Q: What is the starting design, and how does it sit on its target?

A: It is an antibody Fv against the GrdX protein, or possibly one domain of it, from an unclassified Aminobacterium. All structures and binding effects here are computed, and only experiments could confirm them.

Target: MRILSNNPRVISAFSQAESIKGSASLVLEFARKYIHVGFVLFAHPLAGNARLCRNPYRSVVLDGPQNEVCARSVLWIDDAIERLSRGQFDSDIAKQDDYSFIDYDLLLSTIRLNIT

Starting Fv: VH: DVQLQQSGAELVRPGASVKLSCKASGYNFLVDSMHWVKQTPVHGLEWIGAIDPVLDITAYSQKFKGKATKTADKSSSTAYMELRSLTSEDSAVYYCTIRRFFEDNGDYWGQGTLVTVSS VL: DIVMTQSPKSMSMSVGERVTLSCKASENVYGRLSWYQQKPEQSPKLLIYGASNRYTGVPDRFTGSGSATDFTLTLSSVQAEDLADYYCGQHYGETATFGAGTKLELK

Structure prediction before any mutation:
């Protein structure tokens, strides 16, 4: 299990998480790079929150690597990147802590649903 | 095994430029960023910057902006760093290094390239 | 930039002694802290990553500990082959930074 995130709350909670310095879109580009060398998404990057496109924080969970590139993961990451490219992140400083918590909570849910 | 082979020592005059190379083998060059580090007795290890050849992203320490330019050739798995307008303060050993987050969490260093700037 | 402060600058030890090296960061690095060993005429070699994880092939006598801003490398029983310079480095900030190093010498 590998985690990519730009979210300070996630970076603090998971010492093995890779800290991505940049936007949520950059986090997805890093994930796409890893998918093309055999890593597999736990879930669609926008699953569980249809309004995630506005959240400036993003955390992604990868499994593997496996020998072959996962077609589902390629479709999911490309879809997520496209959806983030259409909108703007909410830059309201007053909401940063809430956005950080929402991303963190969704990450925990993703991990729980895929443990077996 | 991961190996980073750096170009040979350089003796150069003040005001000149030098281009250092670092060839990676034994790993997928397209996965991890290549970093450059300067070492002198006075300042120790100083991070110069990094390049991600897949995402075409470069990062520079503020101290080295304008001094160093990093490029990469994906087909030859080789990273380059050009140092320009050399002074005696640029005399150092220069390392390339890779940090691998997902495979073995390893941190691999080239053998270093000595650059000597003499008048 | 995150400033890394190492202490002591140098230390003279006898074989078999316990050694403790300190590394302090100017701000939280969230465990993104490595320890390196460098012998004369050699490049740095990774000892510890993630503050406390021994890299493959590193002897058990090397132990990394600490969190947030305060980190420690401990050698439980120094050997002659451990005489080297030791550096900490962080890779959390926008720029990676290193401590000035600690020289470990034989008494």
């Amino acid at each position: 299990m590998r985690i990519l995130s730009n979210n300070p709350r996630v970076i603090s909670a998971f010492s093995q998480a890779e800290s991505i310095k940049g936007s949520a879109s950059l986090v997805l580009e890093f994930a796409r790079k890893y998918i093309h060398v055999g890593f597999v998404l736990f879930a669609h990057p926008l699953a569980g929150n249809a309004r995630l496109c506005r959240n400036p924080y993003r955390s992604v969970v990868l499994d593997g690597p496996q020998n072959e590139v996962c077609a589902r993961s390629v479709l999911w990451i490309d879809d997520a990147i496209e959806r983030l490219s259409r909108g703007q992140f909410d830059s309201d400083i007053a909401k940063q802590d809430d956005y950080s918590f929402i991303d963190y909570d969704l990450l925990l849910s993703t991990i729980r649903l895929n443990i077996t | 095994d991961v190996q980073l082979q750096q170009s040979g020592a350089e003796l150069v005059r003040p005001g000149a430029s030098v281009k250092l190379s670092c060839k990676a083998s034994g790993y997928n060059f397209l996965v991890d960023s290549m970093h450059w580090v300067k070492q002198t007795p006075v300042h120790g290890l100083e991070w110069i910057g990094a390049i991600d050849p897949v995402l075409d992203i470069t990062a520079y320490s503020q101290k080295f902006k304008g001094k160093a330019t990093k490029t990469a050739d994906k087909s030859s798995s080789t990273a380059y760093m050009e140092l320009r307008s050399l002074t005696s303060e640029d005399s150092a050993v220069y390392y390339c290094t890779i940090r691998r987050f997902f495979e073995d969490n390893g941190d691999y260093w080239g053998q270093g390239t000595l650059v000597t700037v003499s008048s | 930039d995150i400033v890394m402060t190492q202490s002591p600058k140098s230390m003279s030890m006898s074989v078999g002694e316990r050694v403790t090296l300190s590394c302090k960061a100017s701000e939280n690095v969230y465990g993104r802290l490595s320890w390196y060993q460098q012998k004369p005429e050699q490049s740095p070699k990774l000892l510890i990553y993630g503050a406390s994880n021994r890299y493959t092939g590193v002897p058990d006598r090397f132990t990394g500990s600490g969190s947030a801003t305060d980190f420690t490398l401990t050698l439980s029983s120094v050997q002659a082959e451990d005489l080297a310079d030791y550096y900490c480095g962080q890779h959390y900030g926008e720029t990676a930074t290193f401590g000035a190093g600690t020289k470990l010498e034989l008494k």

Numbering is sequential along each chain. Binder residues are marked VH or VL, and the rest are the target's.

VH covers a target helix: VH Asp52 forms a salt bridge with Lys33, while VH Val31, Val54 and Leu55 pack along the stretch from Glu29 to Val37. VH Phe101 and Phe102 make backbone hydrogen bonds to Arg2. VL Tyr30, Arg32 and Tyr92 meet the segment from Ile11 to Lys21. Each step mutates the best design so far, called the template.

Q: Step 1 is VH Phe102 to Tyr. The phenylalanine packs against Arg2, Leu4, Tyr34 and Phe39. Does the modelled binder become less sticky?

A: Yes, it is predicted to be less sticky. Tyrosine keeps Arg2, including the backbone bond, and Phe39, but loses Leu4 and Tyr34. Its hydroxyl probably suits this largely hydrophobic patch poorly.

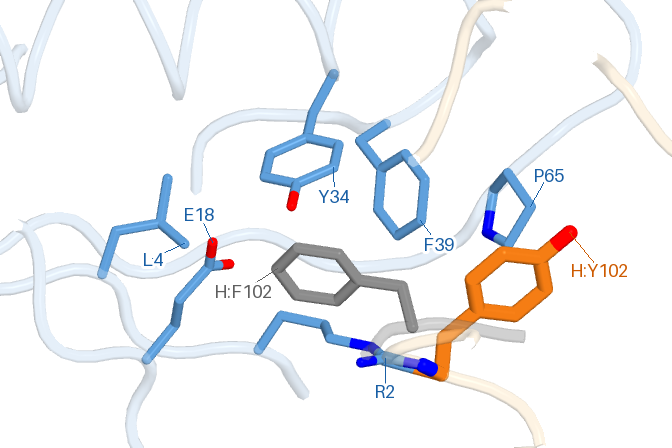
VH Phe102 to Tyr, with the old side chain gray, the new one orange, and target residues including Arg2, Leu4, Tyr34 and Phe39 blue. Dashes in these pictures mark polar contacts in a single prediction; the text goes by what most predictions agree on, which may be fewer bonds.

Q: In step 2, VH Leu55, which rests on Glu29 and Phe30, becomes Phe. Is predicted binding gained or reduced?

A: Greatly reduced, and the model cannot place the binder reliably. A rigid ring may be too bulky against this helix.

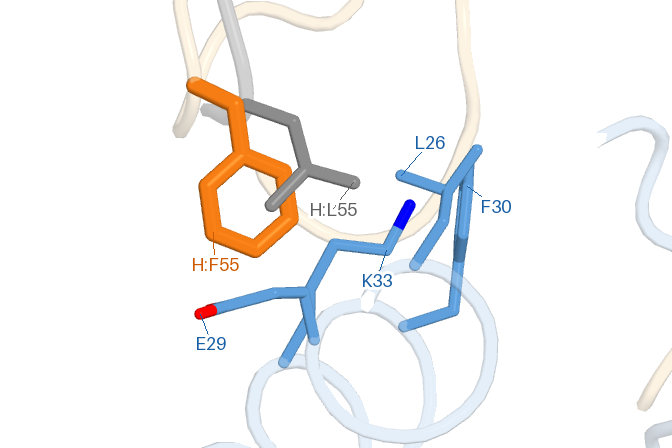
VH Leu55 to Phe beside target Glu29, Phe30 and Lys33.

Q: Step 3 is VL Arg32 to Gln. The arginine hydrogen-bonds to the backbone of Ile11, Phe14 and Ala17 and lies against Ile11 and Ser15. How does the mutation alter the interaction?

A: The predicted interaction is enhanced, and this becomes the template. Glutamine touches Ile11 and Ser19 and hydrogen-bonds to the latter. VL His91 also bonds to Ser19, VL Asn53 bonds to Ser15, and VL Tyr30 reaches Pro8. VH Phe102 gives up Tyr34, Phe39 and its bond to Arg2. The shorter, neutral side chain may let VL settle better against the target loop.

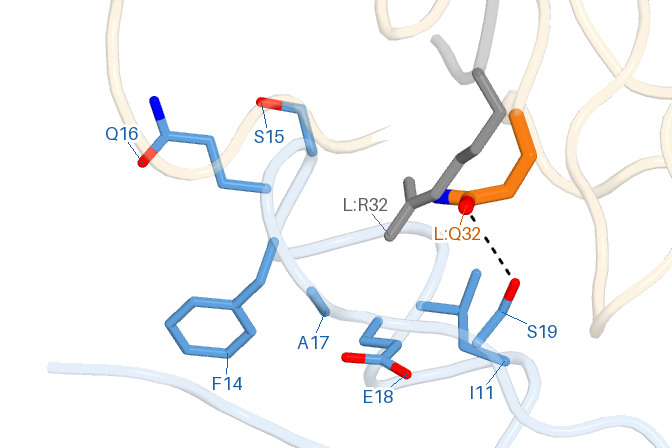
VL Arg32 to Gln with target Ile11, Phe14, Ser15, Ala17 and Ser19.

Q: Step 4 combines VH Asp52 to Leu, VH Val54 to Ile and VH Asn105 to Asp. The first two positions contact Lys33, and the third has no stable partner. Does this sacrifice predicted strength?

A: Yes, a great deal, and no dependable pose emerges. Leucine cannot form the salt bridge, which is a plausible cause, though the other mutations may contribute.

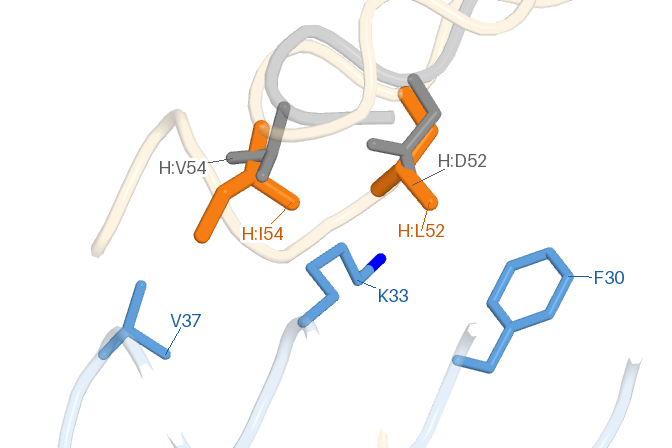
VH Asp52 to Leu and Val54 to Ile, overlaid on the template's pose near target Phe30, Lys33 and Val37.

Q: Step 5 is VH Asp32 to Tyr with VH Arg100 to Leu. The aspartate grazes Arg2, and the arginine sits near that like charge. I need a binder at least as good as the template. Does this clear the bar?

A: No, it is predicted to fall far short, with its placement uncertain. Any relief from repulsion may be outweighed by losing an acid near Arg2 or by disturbing the binder's loops.

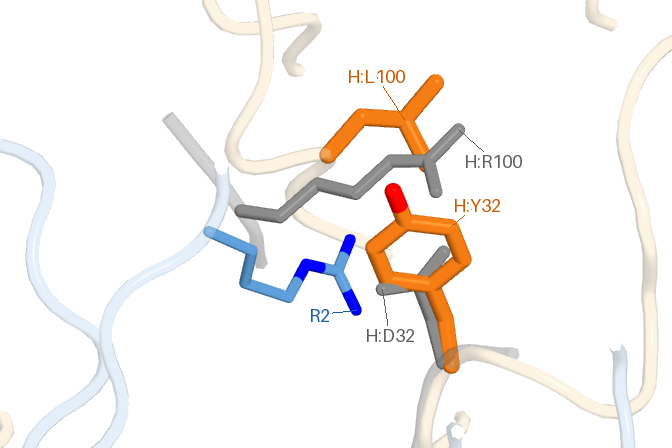
VH Asp32 to Tyr and Arg100 to Leu, overlaid on the template's pose beside target Arg2.

Q: Step 6 brings VH Asp52 to Glu, VH Arg100 to Lys and VL Tyr30 to Trp. These positions pair with Lys33, lie near Arg2 and touch Pro8, respectively. Is that bad news for modelled binding?

A: Yes, very bad news, and the model settles on no pose. Every charge is preserved, so side-chain length or shape probably matters, though no single mutation can be blamed.

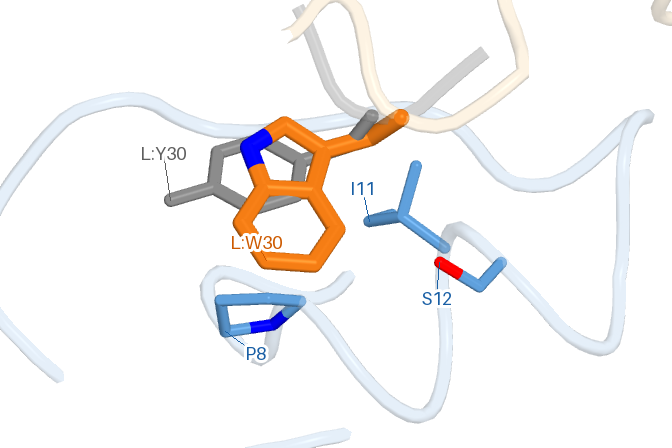
VL Tyr30 to Trp near target Pro8, Ile11 and Ser12.

Q: Step 7 is VH Tyr27 to Leu, VH Phe101 to Asp and VL Glu94 to Gln. The tyrosine has no lasting contact, the phenylalanine brushes Gln16, and the glutamate brushes Phe30. Does the modelled binder become less sticky?

A: No, it is predicted to be stickier, and all three mutations enter the template. VL Gln94 packs on Lys21 and hydrogen-bonds to its backbone. VH Leu27 still has no steady partner, and VH Asp101 only skims Gln16 to Glu18. VH Val31 gains packing on Lys33, and VL Gln32 bonds to Ala17's backbone. An amide can donate a hydrogen bond where a carboxylate cannot, which may help, but the credit belongs to the set.

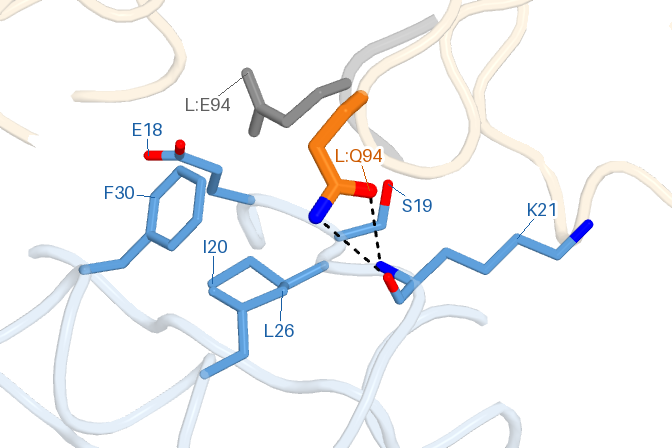
VL Glu94 to Gln near target Ser19, Ile20, Lys21 and Phe30.

Q: Step 8 pairs VH Val31 to Leu with VH Leu55 to Ile. The valine bonds to Lys33 through its backbone and touches Lys33, Tyr34 and Val37. The leucine covers Glu29, Phe30 and Lys33. Is predicted binding gained or reduced?

A: Reduced. VH Leu31 keeps the bond and reaches Phe39 but stops packing on Lys33. VH Ile55 loses Glu29, and VL Gln32 loses its bond to Ala17. The helix seems sensitive to shape even among similar hydrophobic residues.

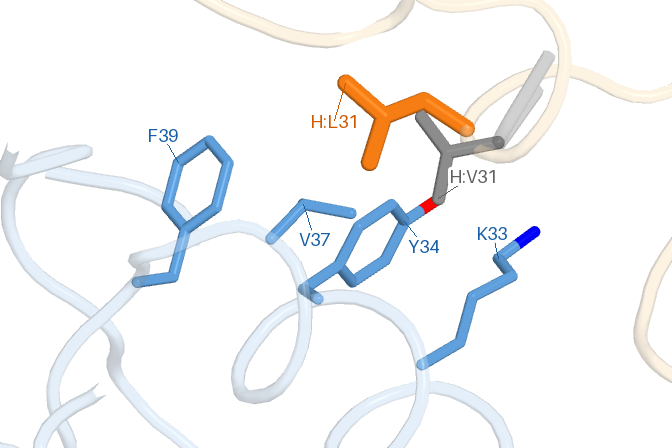
VH Val31 to Leu with target Lys33, Tyr34, Val37 and Phe39.

Q: Step 9 is VH Phe29 to Met and VH Asn105 to Val. The ring just reaches Val37, and the asparagine rests on Gln16. How does the interaction change?

A: It is sharply diminished in the prediction, and the binder shifts. VH Val105 still meets Gln16, but VH Met29 holds no steady contact, and VH Val31 loses Lys33 and Tyr34. The ring may have supported the loop carrying VH Val31, though either mutation could be responsible.

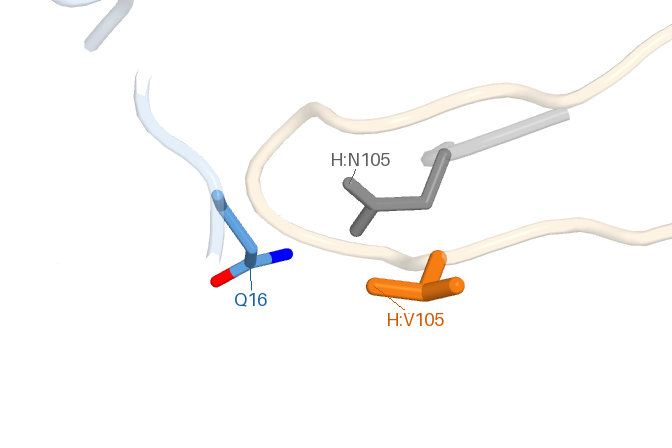
VH Asn105 to Val beside target Gln16.

Q: Step 10 is VL Tyr92 to His and VL Gly93 to Gln. The tyrosine lies on Ser19 and Lys21, and the glycine's backbone bonds to Ser19. Is predicted strength sacrificed?

A: Yes, heavily, and no trustworthy pose remains. Histidine offers less packing surface, and a side chain replacing glycine may crowd the target loop.

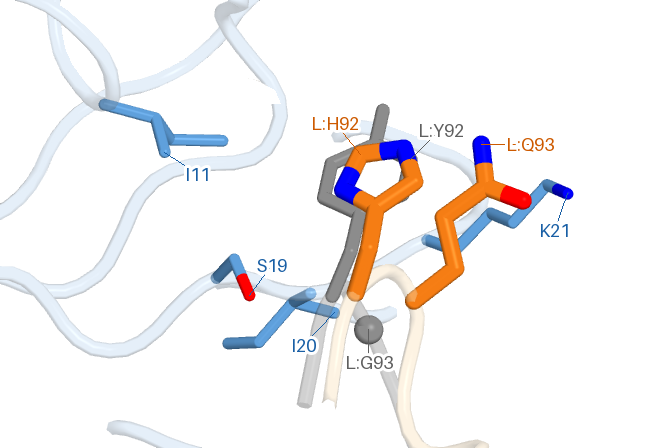
VL Tyr92 to His and Gly93 to Gln, overlaid on the template's pose near target Ser19, Ile20 and Lys21.

Q: Step 11 is VH Leu30 to Trp with VL Gly31 to Lys. Neither original residue touches the target consistently. Does the variant match the template?

A: Yes, it is predicted to surpass it, and both mutations are carried forward. VL Lys31 packs on Ser15, VH Phe29 gains Phe39 and Pro65, and VL Tyr30 gains Ser12. VH Val31 loses packing on Lys33, VL Gln32 loses packing on Ser19, and VL Asn53 loses its bond to Ser15. VH Trp30 has no steady contact, so any benefit from it is probably indirect, perhaps through its neighbour VH Phe29.

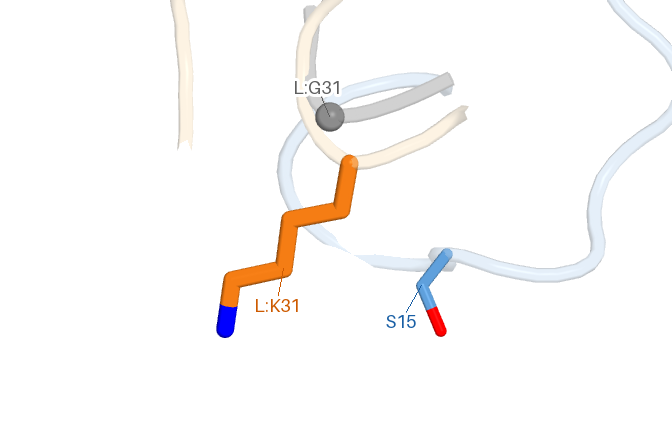
VL Gly31 to Lys beside target Ser15.

Q: Step 12 combines VH Ile57 to Val, VH Phe102 to Val and VL Tyr30 to Leu. The isoleucine touches Phe30, the phenylalanine Arg2 and Phe39, and the tyrosine Pro8, Ile11 and Ser12. Is this bad news for modelled binding?

A: Yes, the predicted loss is large, and the pose is unresolved. Each side chain shrinks, which probably thins the packing in several places at once.

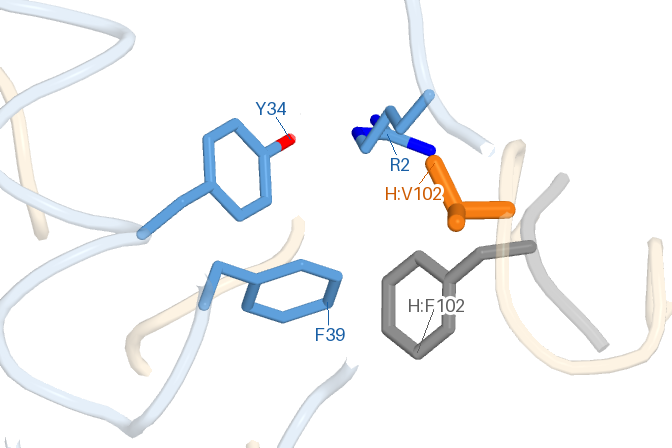
VH Phe102 to Val, overlaid on the template's pose near target Arg2, Tyr34 and Phe39.

Q: Step 13 is VL Tyr49 to Phe, at a framework position lying against Gln16. Does the modelled binder become less sticky?

A: No, it is predicted to be about equally sticky, and the template keeps tyrosine. Phenylalanine touches Gln16 too, suggesting that the hydroxyl adds little.

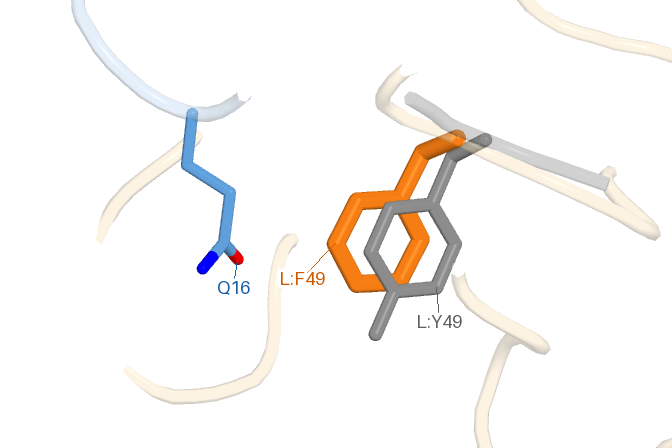
VL Tyr49 to Phe beside target Gln16.

Q: Step 14 is VH Val31 to Ala, VH Asp52 to Leu and VL Tyr30 to Asn. The valine bonds to Lys33 and touches Tyr34 and Val37, the aspartate pairs with Lys33, and the tyrosine covers Pro8, Ile11 and Ser12. Is predicted binding gained or reduced?

A: Much reduced, with no reliable placement. Removing the salt bridge and trimming packing on both chains probably costs too much together.

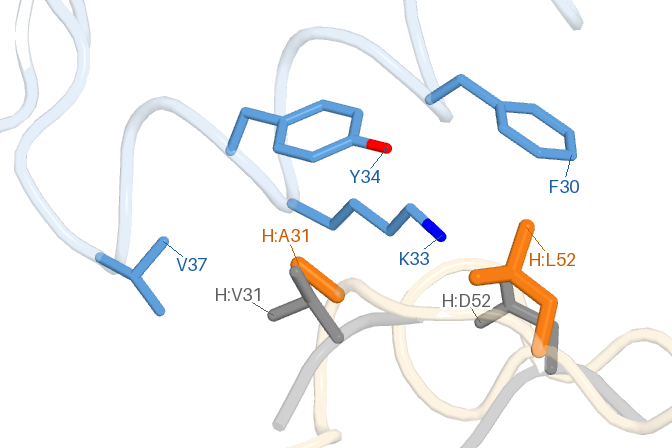
VH Val31 to Ala and Asp52 to Leu, overlaid on the template's pose near target Lys33, Tyr34 and Val37.

Q: Step 15 joins VH Asp52 to Glu, at the Lys33 salt bridge, with VL Gly93 to His, at the backbone bond to Ser19. What happens to the interaction?

A: It is predicted to be greatly diminished, and the binder's position is unclear. Glutamate may be too long for the bridge, or histidine too large beside Ser19.

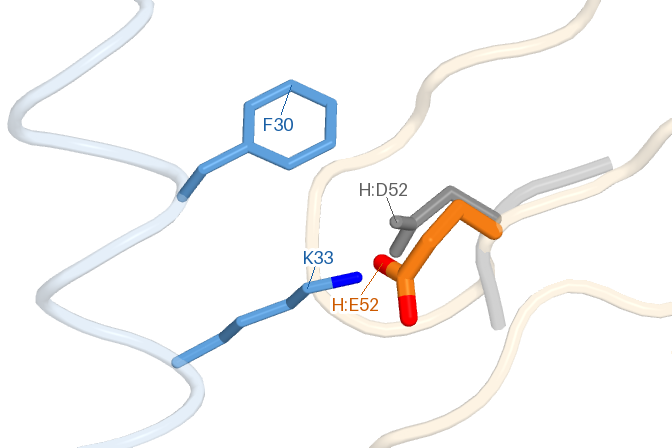
VH Asp52 to Glu, overlaid on the template's pose near target Phe30 and Lys33.

Q: Step 16 is VL Gly93 to Thr alone, again where the backbone bonds to Ser19. Does it sacrifice predicted strength?

A: Yes, severely, leaving no convincing pose. The position seems to need glycine's small size or backbone freedom. That could also explain steps 10 and 15, without clearing their other mutations.

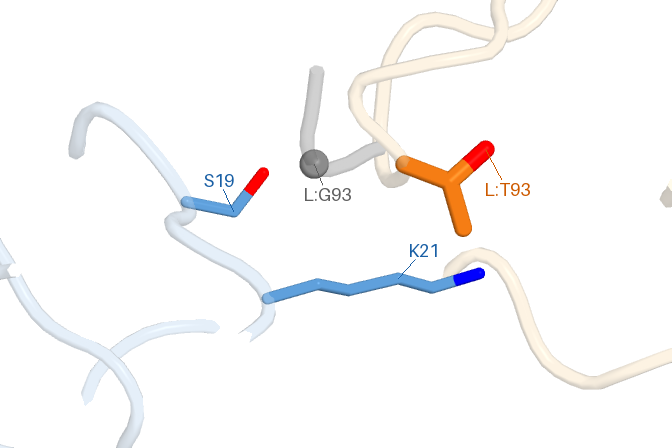
VL Gly93 to Thr, overlaid on the template's pose near target Ser19 and Lys21.

Q: Step 17 is VH Phe102 to Pro. The ring currently packs on Arg2 and Phe39. Is the variant at least as good as the template?

A: No, it is predicted to fall short. Proline makes no steady contact. VH Val31's backbone bond moves from Lys33 to Arg2, VH Asp32 forms a salt bridge with Arg2, and VH Val54 gains Tyr34, while VH Phe29 loses Val37 and Phe39. The new contacts apparently cannot make up for the lost packing.

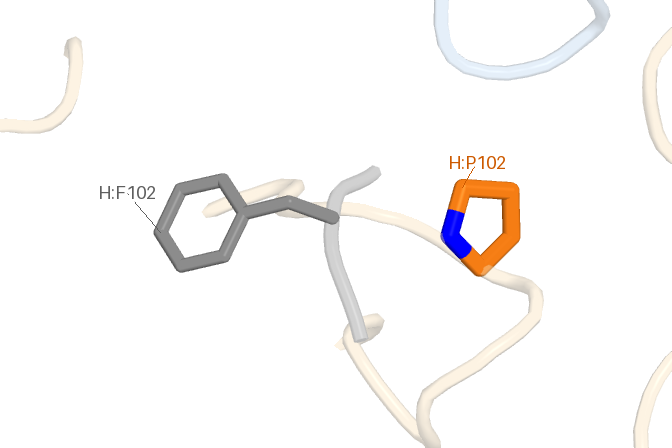
VH Phe102 to Pro, with the earlier binder overlaid on the new pose and no target residue near enough to draw.

Q: Which design is best overall?

A: The template from step 11, carrying VH Tyr27 to Leu, Leu30 to Trp and Phe101 to Asp, plus VL Gly31 to Lys, Arg32 to Gln and Glu94 to Gln. Its predicted binding is far better than the starting design's, and its interface is modelled with confidence.

Final Fv: VH: DVQLQQSGAELVRPGASVKLSCKASGLNFWVDSMHWVKQTPVHGLEWIGAIDPVLDITAYSQKFKGKATKTADKSSSTAYMELRSLTSEDSAVYYCTIRRDFEDNGDYWGQGTLVTVSS VL: DIVMTQSPKSMSMSVGERVTLSCKASENVYKQLSWYQQKPEQSPKLLIYGASNRYTGVPDRFTGSGSATDFTLTLSSVQAEDLADYYCGQHYGQTATFGAGTKLELK

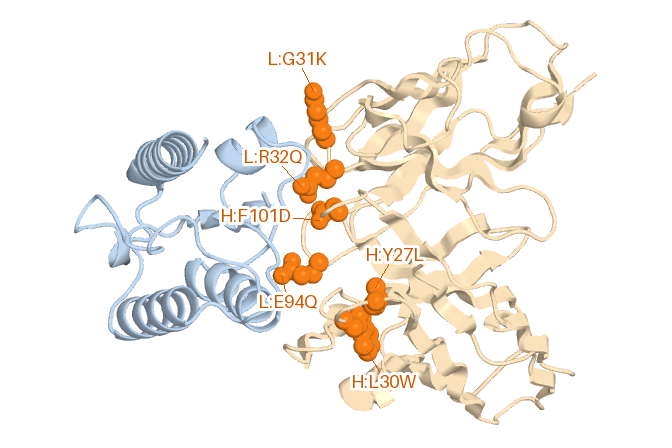
The final complex, with the target pale blue, the binder pale orange and mutated side chains as orange spheres.

Q: What does this target want from a binder?

A: Along the helix, the predictions favor a short acid at VH Asp52 facing Lys33, although it is never mutated alone, surrounded by the aliphatic VH Val31, Val54, Leu55 and Ile57. They favor plain aromatic rings at VH Phe29 and Phe102, both meeting Phe39.

On VL, they favor Tyr30 over Pro8, Ile11 and Ser12, and Tyr92 against Ser19 and Lys21. Neutral hydrogen bonding suits that target loop: VL Gln32 serves Ala17 and Ser19, VL Gly93 serves Ser19, and VL Gln94 serves Lys21. VL Gln94 and VL Lys31, which rests on Ser15, arrive only alongside other mutations, so their separate value is uncertain. Either tyrosine or phenylalanine suits VL position 49.

The predictions argue against replacing VL Gly93, putting phenylalanine at VH position 55, exchanging VH Phe102 for tyrosine or proline, and trimming several packing side chains together.